# Tuning a helical minibinder against an FtsX extracellular domain

A phenylalanine on one of the target's helices is the landmark of this site, sitting next to a loop rich in aspartate. The target is an FtsX extracellular domain-containing protein from Microbispora, and the binder is an 80-residue, three-helix miniprotein.

Target sequence: MARLANPSPDPREVALSATLSGAADSAVDVSVFLCTDGSPFKRCRGGAVTTWEKENISRALRARRDVRTIVFEDRRTAFENFRRSDADLELLEATRVEDMPESFRLKLVPGADPQAVLRAAIDLPGVSNAVDEGCLRNDPNDSGRCDVLDE

Starting binder: DPLRPALIESQYRLQMMYESMRENGDPSPEGIRELLKRLEAFEFALQFIEREVDDPELKDVIQLMMKSVRKIIRDVRRRQ

Predicted complex (target, then binder):
């Protein structure tokens, strides 16, 4: 999307852009968002996610047989993705990097059940919510549900 | 203000879900319905929060969010 709007003609950069993780494309299947201070999610009343909790989340998700890849999206990457979006310019100009969330972006193995991954993720300390990114894809048999698990 | 990052997170998530829907040539009806439900809930919450907030800078950001969300809602409704 925005990443493709500013391509280099170098074939290696074109190939790298097509294979880079953390891009704002629809390739990921699940996103796992992390608690921030003052989060309205009840599971986040213990405060912002700690470094220990992030490491545990990463380890737990990587260990799953149904998770193919996991990439951490930091605040700056989220900010860059937001600025490349079609969001209103005035809103983008009013947004700061420190406003942005942190998340783990997951690709699942073919045939995996996203619901199983969402349930596992939401139980991990430091997770605020989890999103089935594939629910908007044209696959009526996969899910068709855009579940956000929030307790 | 801790409220600002929470609102921006919700805006960002909804924006990214919306753009994913637009890039999909034939998004699922269930996905469209769920996105619309979340957009409408968020817009309603923004209206309430905007009235309760005293910080004029935060009020301004919330007004920008409501404007953006309303545009998205109109587009998503057309795609139902």
């Amino acid at each position: 999307m925005a990443r493709l709007a500013n391509p280099s003609p170098d074939p290696r950069e074109v190939a790298l852009s097509a294979t880079l993780s953390g891009a704002a494309d629809s390739a990921v299947d699940v996103s796992v968002f992390l608690c921030t201070d003052g989060s309205p999610f009840k599971r986040c009343r213990g405060g912002a996610v700690t470094t220990w909790e992030k490491e545990n989340i990463s380890r737990a998700l990587r260990a799953r047989r149904d998770v193919r890849t996991i990439v951490f999206e930091d605040r700056r990457t989220a900010f860059e993705n937001f600025r490349r979006s079609d969001a209103d310019l005035e809103l983008l100009e009013a947004t700061r990097v420190e406003d942005m969330p942190e998340s783990f972006r997951l690709k699942l193995v073919p045939g995996a059940d996203p619901q199983a991954v969402l349930r596992a993720a939401i139980d991990l300390p430091g997770v605020s919510n989890a999103v089935d990114e594939g629910c908007l894809r044209n696959d009526p048999n996969d899910s068709g549900r855009c579940d956000v698990l929030d307790e | 203000d801790p409220l600002r990052p929470a609102l921006i997170e919700s805006q960002y998530r909804l924006q990214m879900m919306y753009e994913s829907m637009r890039e999909n040539g034939d998004p699922s009806p269930e996905g469209i319905r769920e996105l619309l439900k979340r957009l409408e809930a968020f817009e309603f919450a923004l209206q309430f929060i905007e009235r309760e907030v005293d910080d004029p800078e935060l009020k301004d950001v919330i007004q920008l969010m409501m404007k953006s969300v309303r545009k998205i809602i109109r587009d998503v409704r057309r795609r139902q």

All structures and binding outcomes here are computed, not measured. Substitutions are always in the binder, and each design is compared with the reference, meaning the best design so far.

## 1. p.Ser68Phe

Under p.Ser68Phe, predicted affinity drops sharply. Ser68, on helix 3, only grazes target Asp88 and Leu91, whereas the ring presses against Asp86, Ala87 and Leu91. Across the interface, binder Glu9 loses its hydrogen bond to target Asn129. A bulky ring beside this acidic loop may shift how the binder sits.

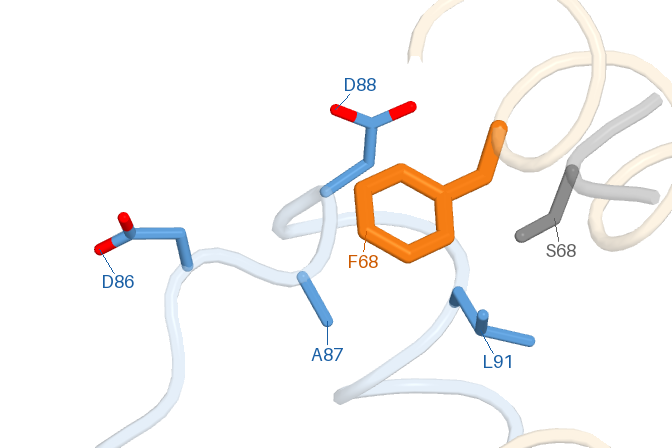
p.Ser68Phe beside Asp86, Ala87, Asp88 and Leu91, with the old side chain gray, the new one orange and target residues blue. Here and below, any dashes link polar atoms that lie close in one sampled model; some don't hold up in repeat predictions, and the text doesn't count them.

## 2. p.Glu9Asn + p.Gln15His + p.Glu19Arg

Computed for p.Glu9Asn + p.Gln15His + p.Glu19Arg: weaker binding. On helix 1, Asn9 lacks the hydrogen bond to target Asn129, while His15 trades contact with Ser85 for a hydrogen bond to Asp86. Arg19 gives up the bond to the Asp86 backbone and approaches like-charged target Arg84. Any of the three could be responsible.

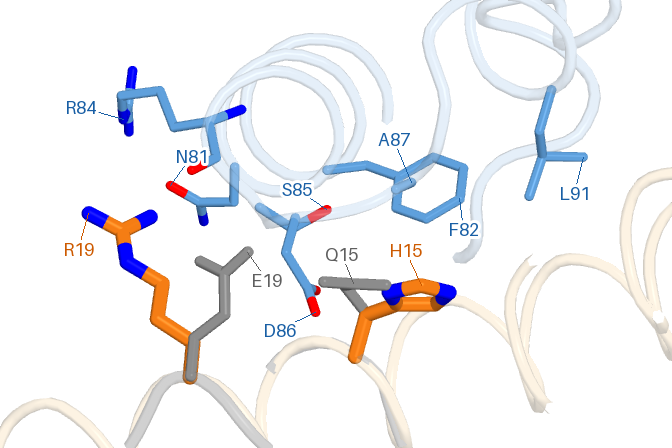
p.Gln15His and p.Glu19Arg near target Phe82, Arg84, Ser85 and Asp86, with the old binder laid onto the new pose.

## 3. p.Ile8Met + p.Arg13Ile + p.Gly31Leu

The predicted affinity of the p.Ile8Met + p.Arg13Ile + p.Gly31Leu variant comes out ahead of the reference. Met8 keeps target Thr95 and Asp99 and also reaches Phe82 and Met100. Ile13 extends from target Phe33 to Asn129 and Val131, and Leu31, on helix 2, settles against Leu136. Added nonpolar packing is a plausible cause, though this design cannot divide the credit. All three carry forward.

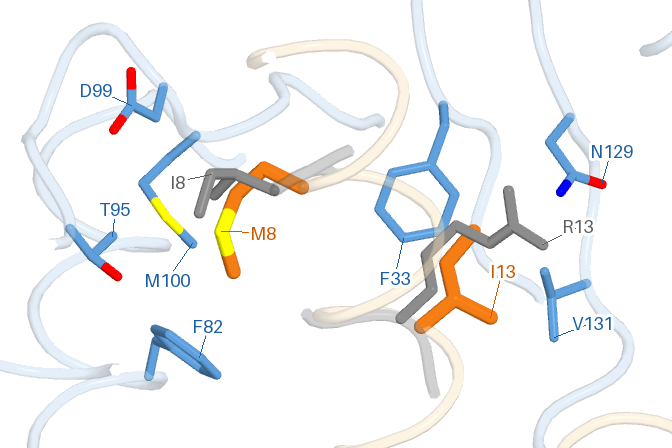
p.Arg13Ile and p.Ile8Met with target Phe33, Phe82, Met100 and Val131.

## 4. p.Met17Gln

Under p.Met17Gln, modelled affinity rises. This helix 1 position keeps its contact with target Leu136 and adds Ala24, although binder Arg38 loses a salt bridge to target Asp147. Glutamine may suit a partly exposed spot, but the contacts do not fully explain the gain. Gln17 joins the reference.

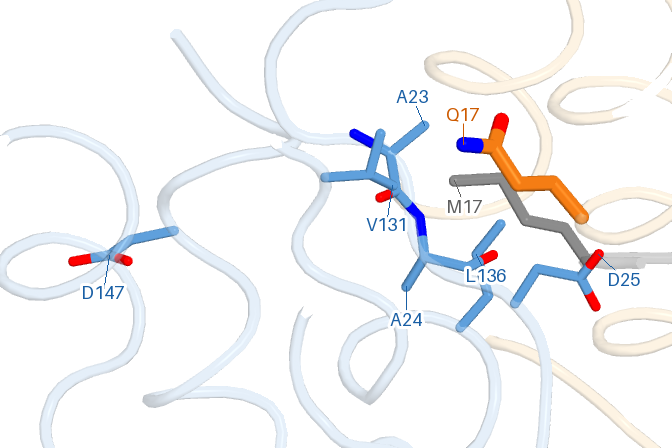
p.Met17Gln near target Ala24, Leu136 and Asp147.

## 5. p.Glu30Ala

Computed for p.Glu30Ala: essentially unaltered binding. Glu30, on helix 2, has no lasting target contact, and alanine merely brushes target Pro140. There seems little to gain or lose here, and the reference stands.

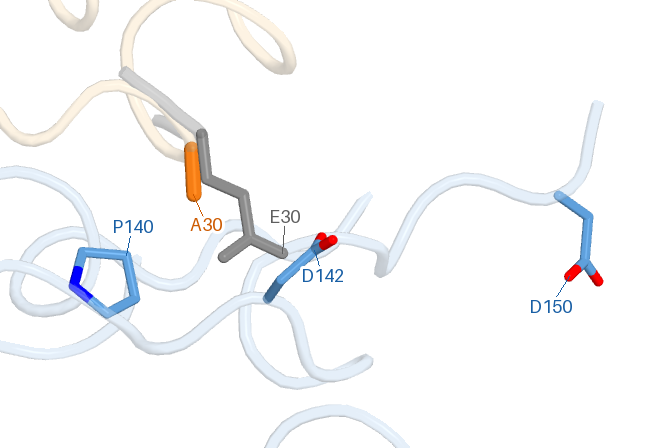
p.Glu30Ala near target Pro140, Asp142 and Asp150.

## 6. p.Pro29Ile

The p.Pro29Ile variant comes out about even with the reference in predicted affinity. Neither side chain at this helix 2 position engages the target, so the extra hydrophobic surface has nothing to bury against. Pro29 stays.

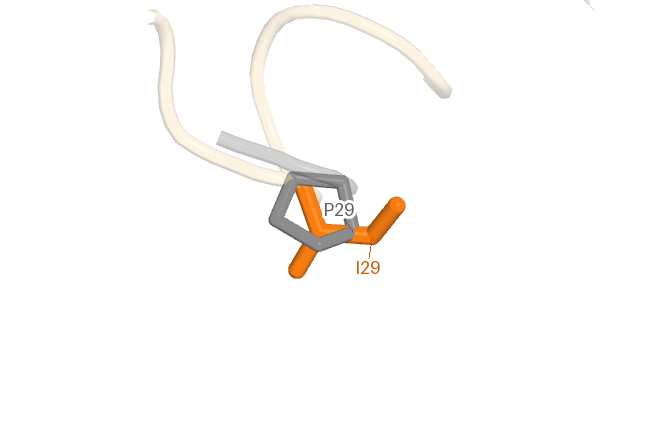
p.Pro29Ile, with no target residue close enough to draw.

## 7. p.Ser68Phe

Under p.Ser68Phe, now in the updated reference, predicted affinity falls. Serine rests against target Asp88, while the ring moves onto Asp86, Ala87 and Leu91. Binder Gln11 loses Leu91, Gln15 loses Ala87, and Glu19 loses its bond to the Asp86 backbone. The ring appears to displace helix 1 from those same target residues.

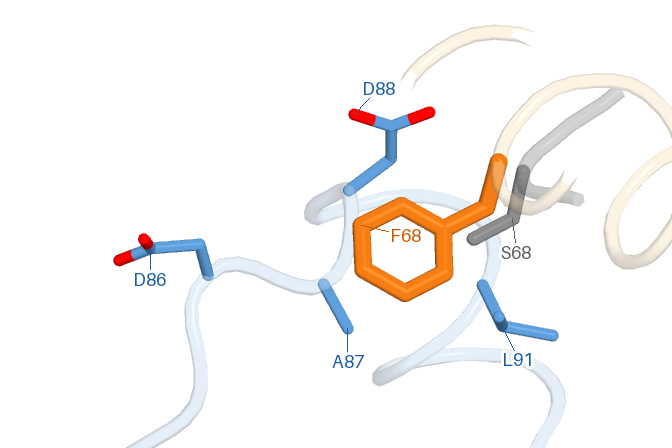
p.Ser68Phe against target Asp86, Ala87, Asp88 and Leu91.

## 8. p.Glu9Tyr

Computed for p.Glu9Tyr: much weaker binding. In the current reference, Glu9 packs against target Phe33 and Pro101 and hydrogen-bonds to Ser128 and Asn129. Tyrosine keeps the packing but neither bond, and binder Gln11 and Tyr12 lose target Phe82 and Phe33, respectively. The loss probably reflects both the missing polar anchor and a ring that unsettles its neighbors.

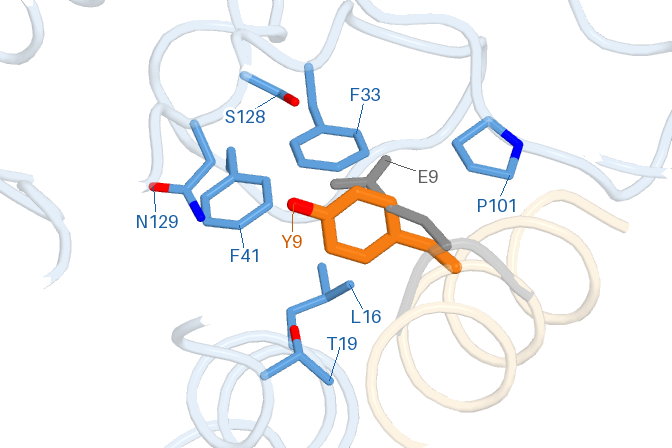
p.Glu9Tyr among target Phe33, Pro101, Ser128 and Asn129.

## 9. p.Ser10Gln + p.Glu50Tyr + p.Ser68Phe

The expected affinity of the p.Ser10Gln + p.Glu50Tyr + p.Ser68Phe variant trails the reference. Position 10 on helix 1 only skims the target either way, and position 50 on helix 2 stays clear. Phe68 again takes over target Ala87 and Leu91 from binder Gln15 and Gln11. Since it lowers predicted affinity alone, it is the likeliest cause.

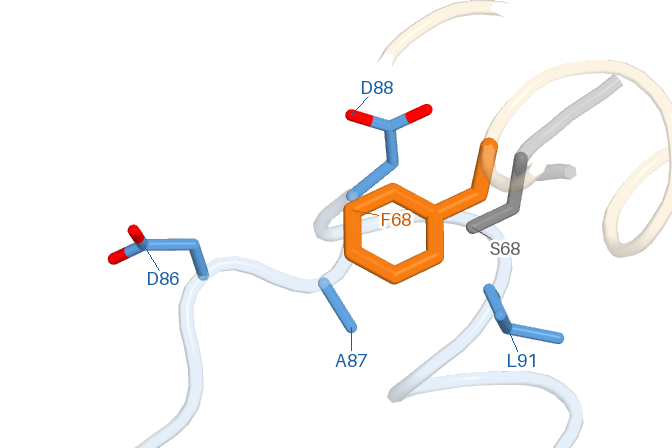
p.Ser68Phe with target Asp86, Ala87, Asp88 and Leu91.

## 10. p.Arg22Gln

Under p.Arg22Gln, predicted affinity hardly moves. Arg22, late in helix 1, forms a salt bridge with target Asp86, which glutamine scarcely reaches. Water competes well for exposed charge pairs, which may be why this one seems dispensable. The reference keeps Arg22.

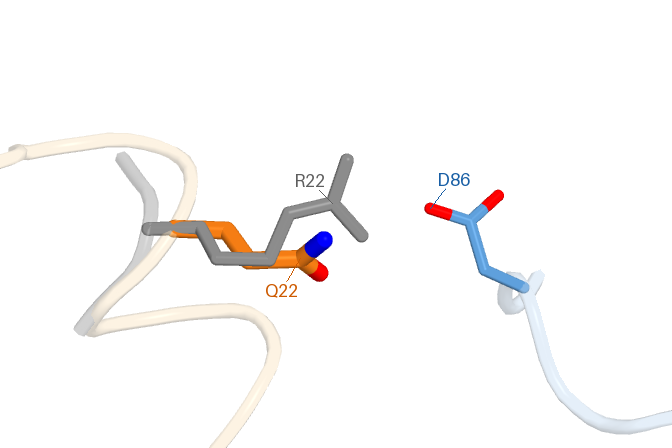
p.Arg22Gln next to target Asp86.

## 11. p.Pro2Lys + p.Pro5Leu + p.Glu34Asn

Computed for p.Pro2Lys + p.Pro5Leu + p.Glu34Asn: weaker binding. Lys2 keeps target Gly38 and adds a salt bridge to Asp37, Leu5 moves from Thr36 to Asp99, and position 34 on helix 2 remains out of contact. Binder Leu3 loses target Pro40. Removing the prolines may loosen the start of helix 1, but neither change is tested alone.

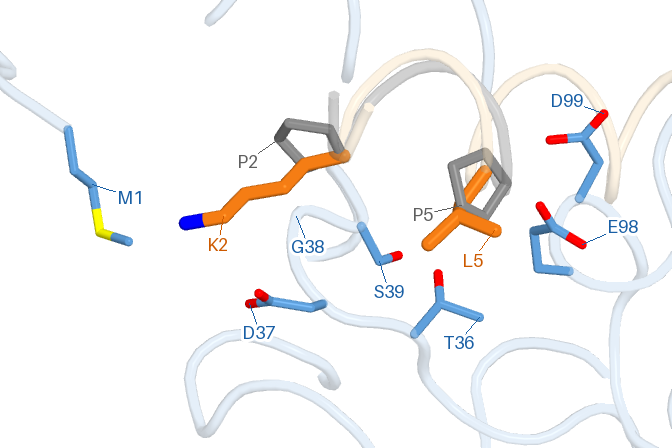
p.Pro5Leu and p.Pro2Lys near target Thr36, Asp37, Gly38 and Asp99.

## 12. p.Ile13Arg

The predicted affinity of the p.Ile13Arg variant lands far behind the reference. Arginine still touches target Phe33 and Val131, but binder Gln11 loses Phe82 and Tyr12 loses Phe33. A long, charged side chain probably fits this nonpolar strand surface poorly. Because it isolates position 13, this reversion suggests that Ile13 contributes to the gain in design 3.

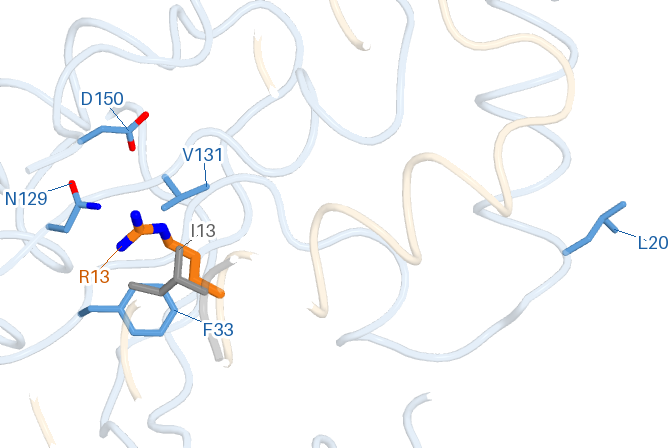
p.Ile13Arg against target Phe33, Asn129 and Val131.

## 13. p.Glu9Asn + p.Gln17Tyr + p.Arg38Asn

Under p.Glu9Asn + p.Gln17Tyr + p.Arg38Asn, modelled affinity falls steeply. Asn9 bonds to target Asn129 but no longer to Ser128. Tyr17 gives up Ala24 and gains a hydrogen bond to the Leu136 backbone, while Asn38, on helix 2, loses arginine's bond to the Ser21 backbone. Binder Tyr12 again loses target Phe33. Position 9 is a suspect, though the effects cannot be separated.

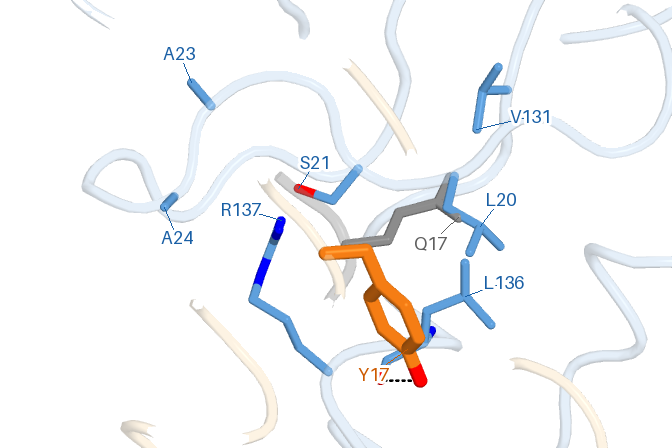
p.Gln17Tyr near target Ala24, Val131, Leu136 and Arg137.

## 14. p.Met16Thr + p.Glu34Asn + p.Leu64Lys

Computed for p.Met16Thr + p.Glu34Asn + p.Leu64Lys: tighter binding. Position 16 on helix 1 goes from brushing target Asn81, Phe82 and Ser85 to brushing Glu133, and Asn34 just reaches Gly144. Lys64, on helix 3, preserves leucine's packing against target Glu90 and Leu91, and its charge may complement the glutamate. Binder Glu9, Ile13 and Met65 pick up target Phe41, Asn129 and Leu91, respectively. No single substitution can claim the gain, and all three enter the reference.

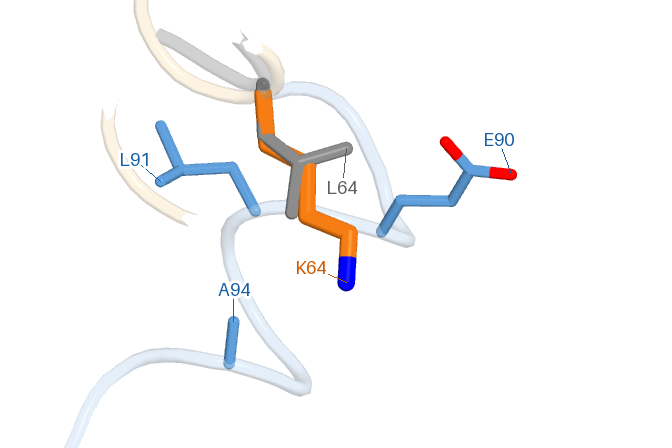
p.Leu64Lys beside target Glu90, Leu91 and Ala94.

## 15. p.Lys71Tyr

In predicted affinity, the p.Lys71Tyr variant finishes roughly level with the reference. Lys71, on helix 3, forms a salt bridge with target Asp88, whereas tyrosine finds no steady partner. Binder Ser68 also loses its bond to the Asp88 backbone, so neither interaction seems essential. Lys71 is retained.

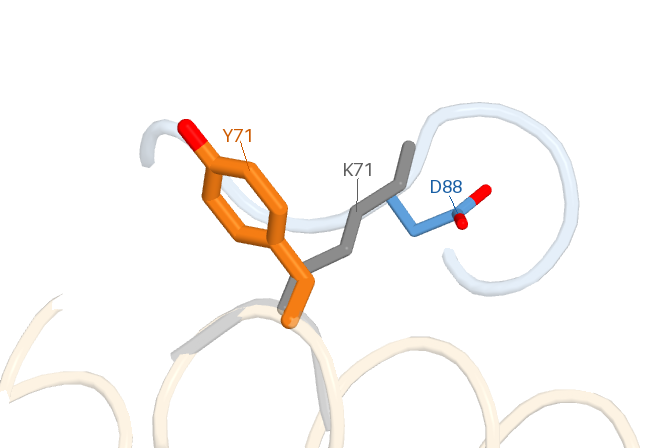
p.Lys71Tyr near target Asp88.

## 16. p.Ser68Phe

Under p.Ser68Phe, predicted affinity declines in this background too. Serine's hydrogen bond to the target Asp88 backbone gives way to packing against Asp86, Ala87, Asp88 and Leu91. Design 15 loses that bond at no evident cost, so the ring's bulk is the more likely problem.

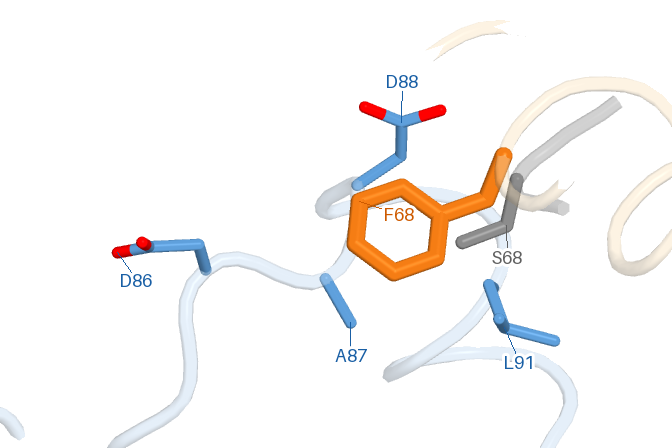
p.Ser68Phe alongside target Asp86, Ala87, Asp88 and Leu91.

## What this target wants

The best overall is design 14, carrying p.Ile8Met + p.Arg13Ile + p.Met16Thr + p.Met17Gln + p.Gly31Leu + p.Glu34Asn + p.Leu64Lys. It is predicted to bind far better than the starting binder, with a confidently modelled interface.

Final binder: DPLRPALMESQYILQTQYESMRENGDPSPELIRNLLKRLEAFEFALQFIEREVDDPELKDVIQKMMKSVRKIIRDVRRRQ

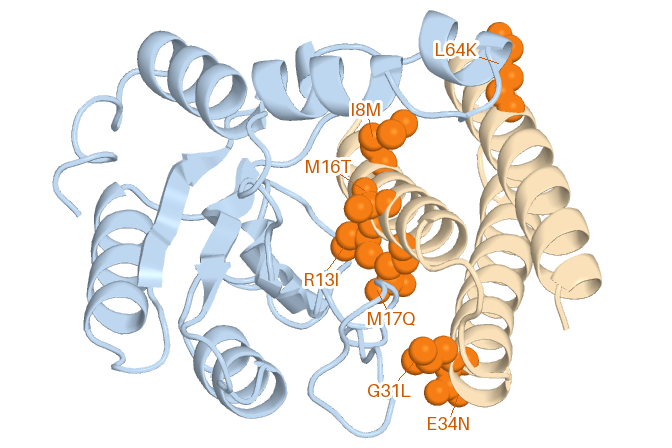
The whole final complex, with the target pale blue, the binder pale orange and side chains that differ from the start as orange spheres.

The predictions favor an interface carried by helix 1. They prefer glutamate at binder position 9, bonding to target Ser128 and Asn129, and a compact hydrophobe at 13, against Phe33 and Val131. Binder Tyr12, never substituted, lies among target Phe33, Phe82, Met100 and Pro101 and bonds to Glu73, with binder Met8 packing alongside. Glutamine is favored over methionine at 17, where it shares target Leu136 with binder Leu31. On helix 3, the best model has a small serine at 68 and a lysine at 64 near target Glu90, though that lysine is never tested alone.

Binder positions 29 and 30 and the salt bridges from 22 and 71 look tolerant of change. The predictions argue against tyrosine at 9, arginine at 13 and phenylalanine at 68, and more tentatively against replacing the prolines at 2 and 5. Above all, they disfavor side chains that touch the target at the expense of helix 1's fit.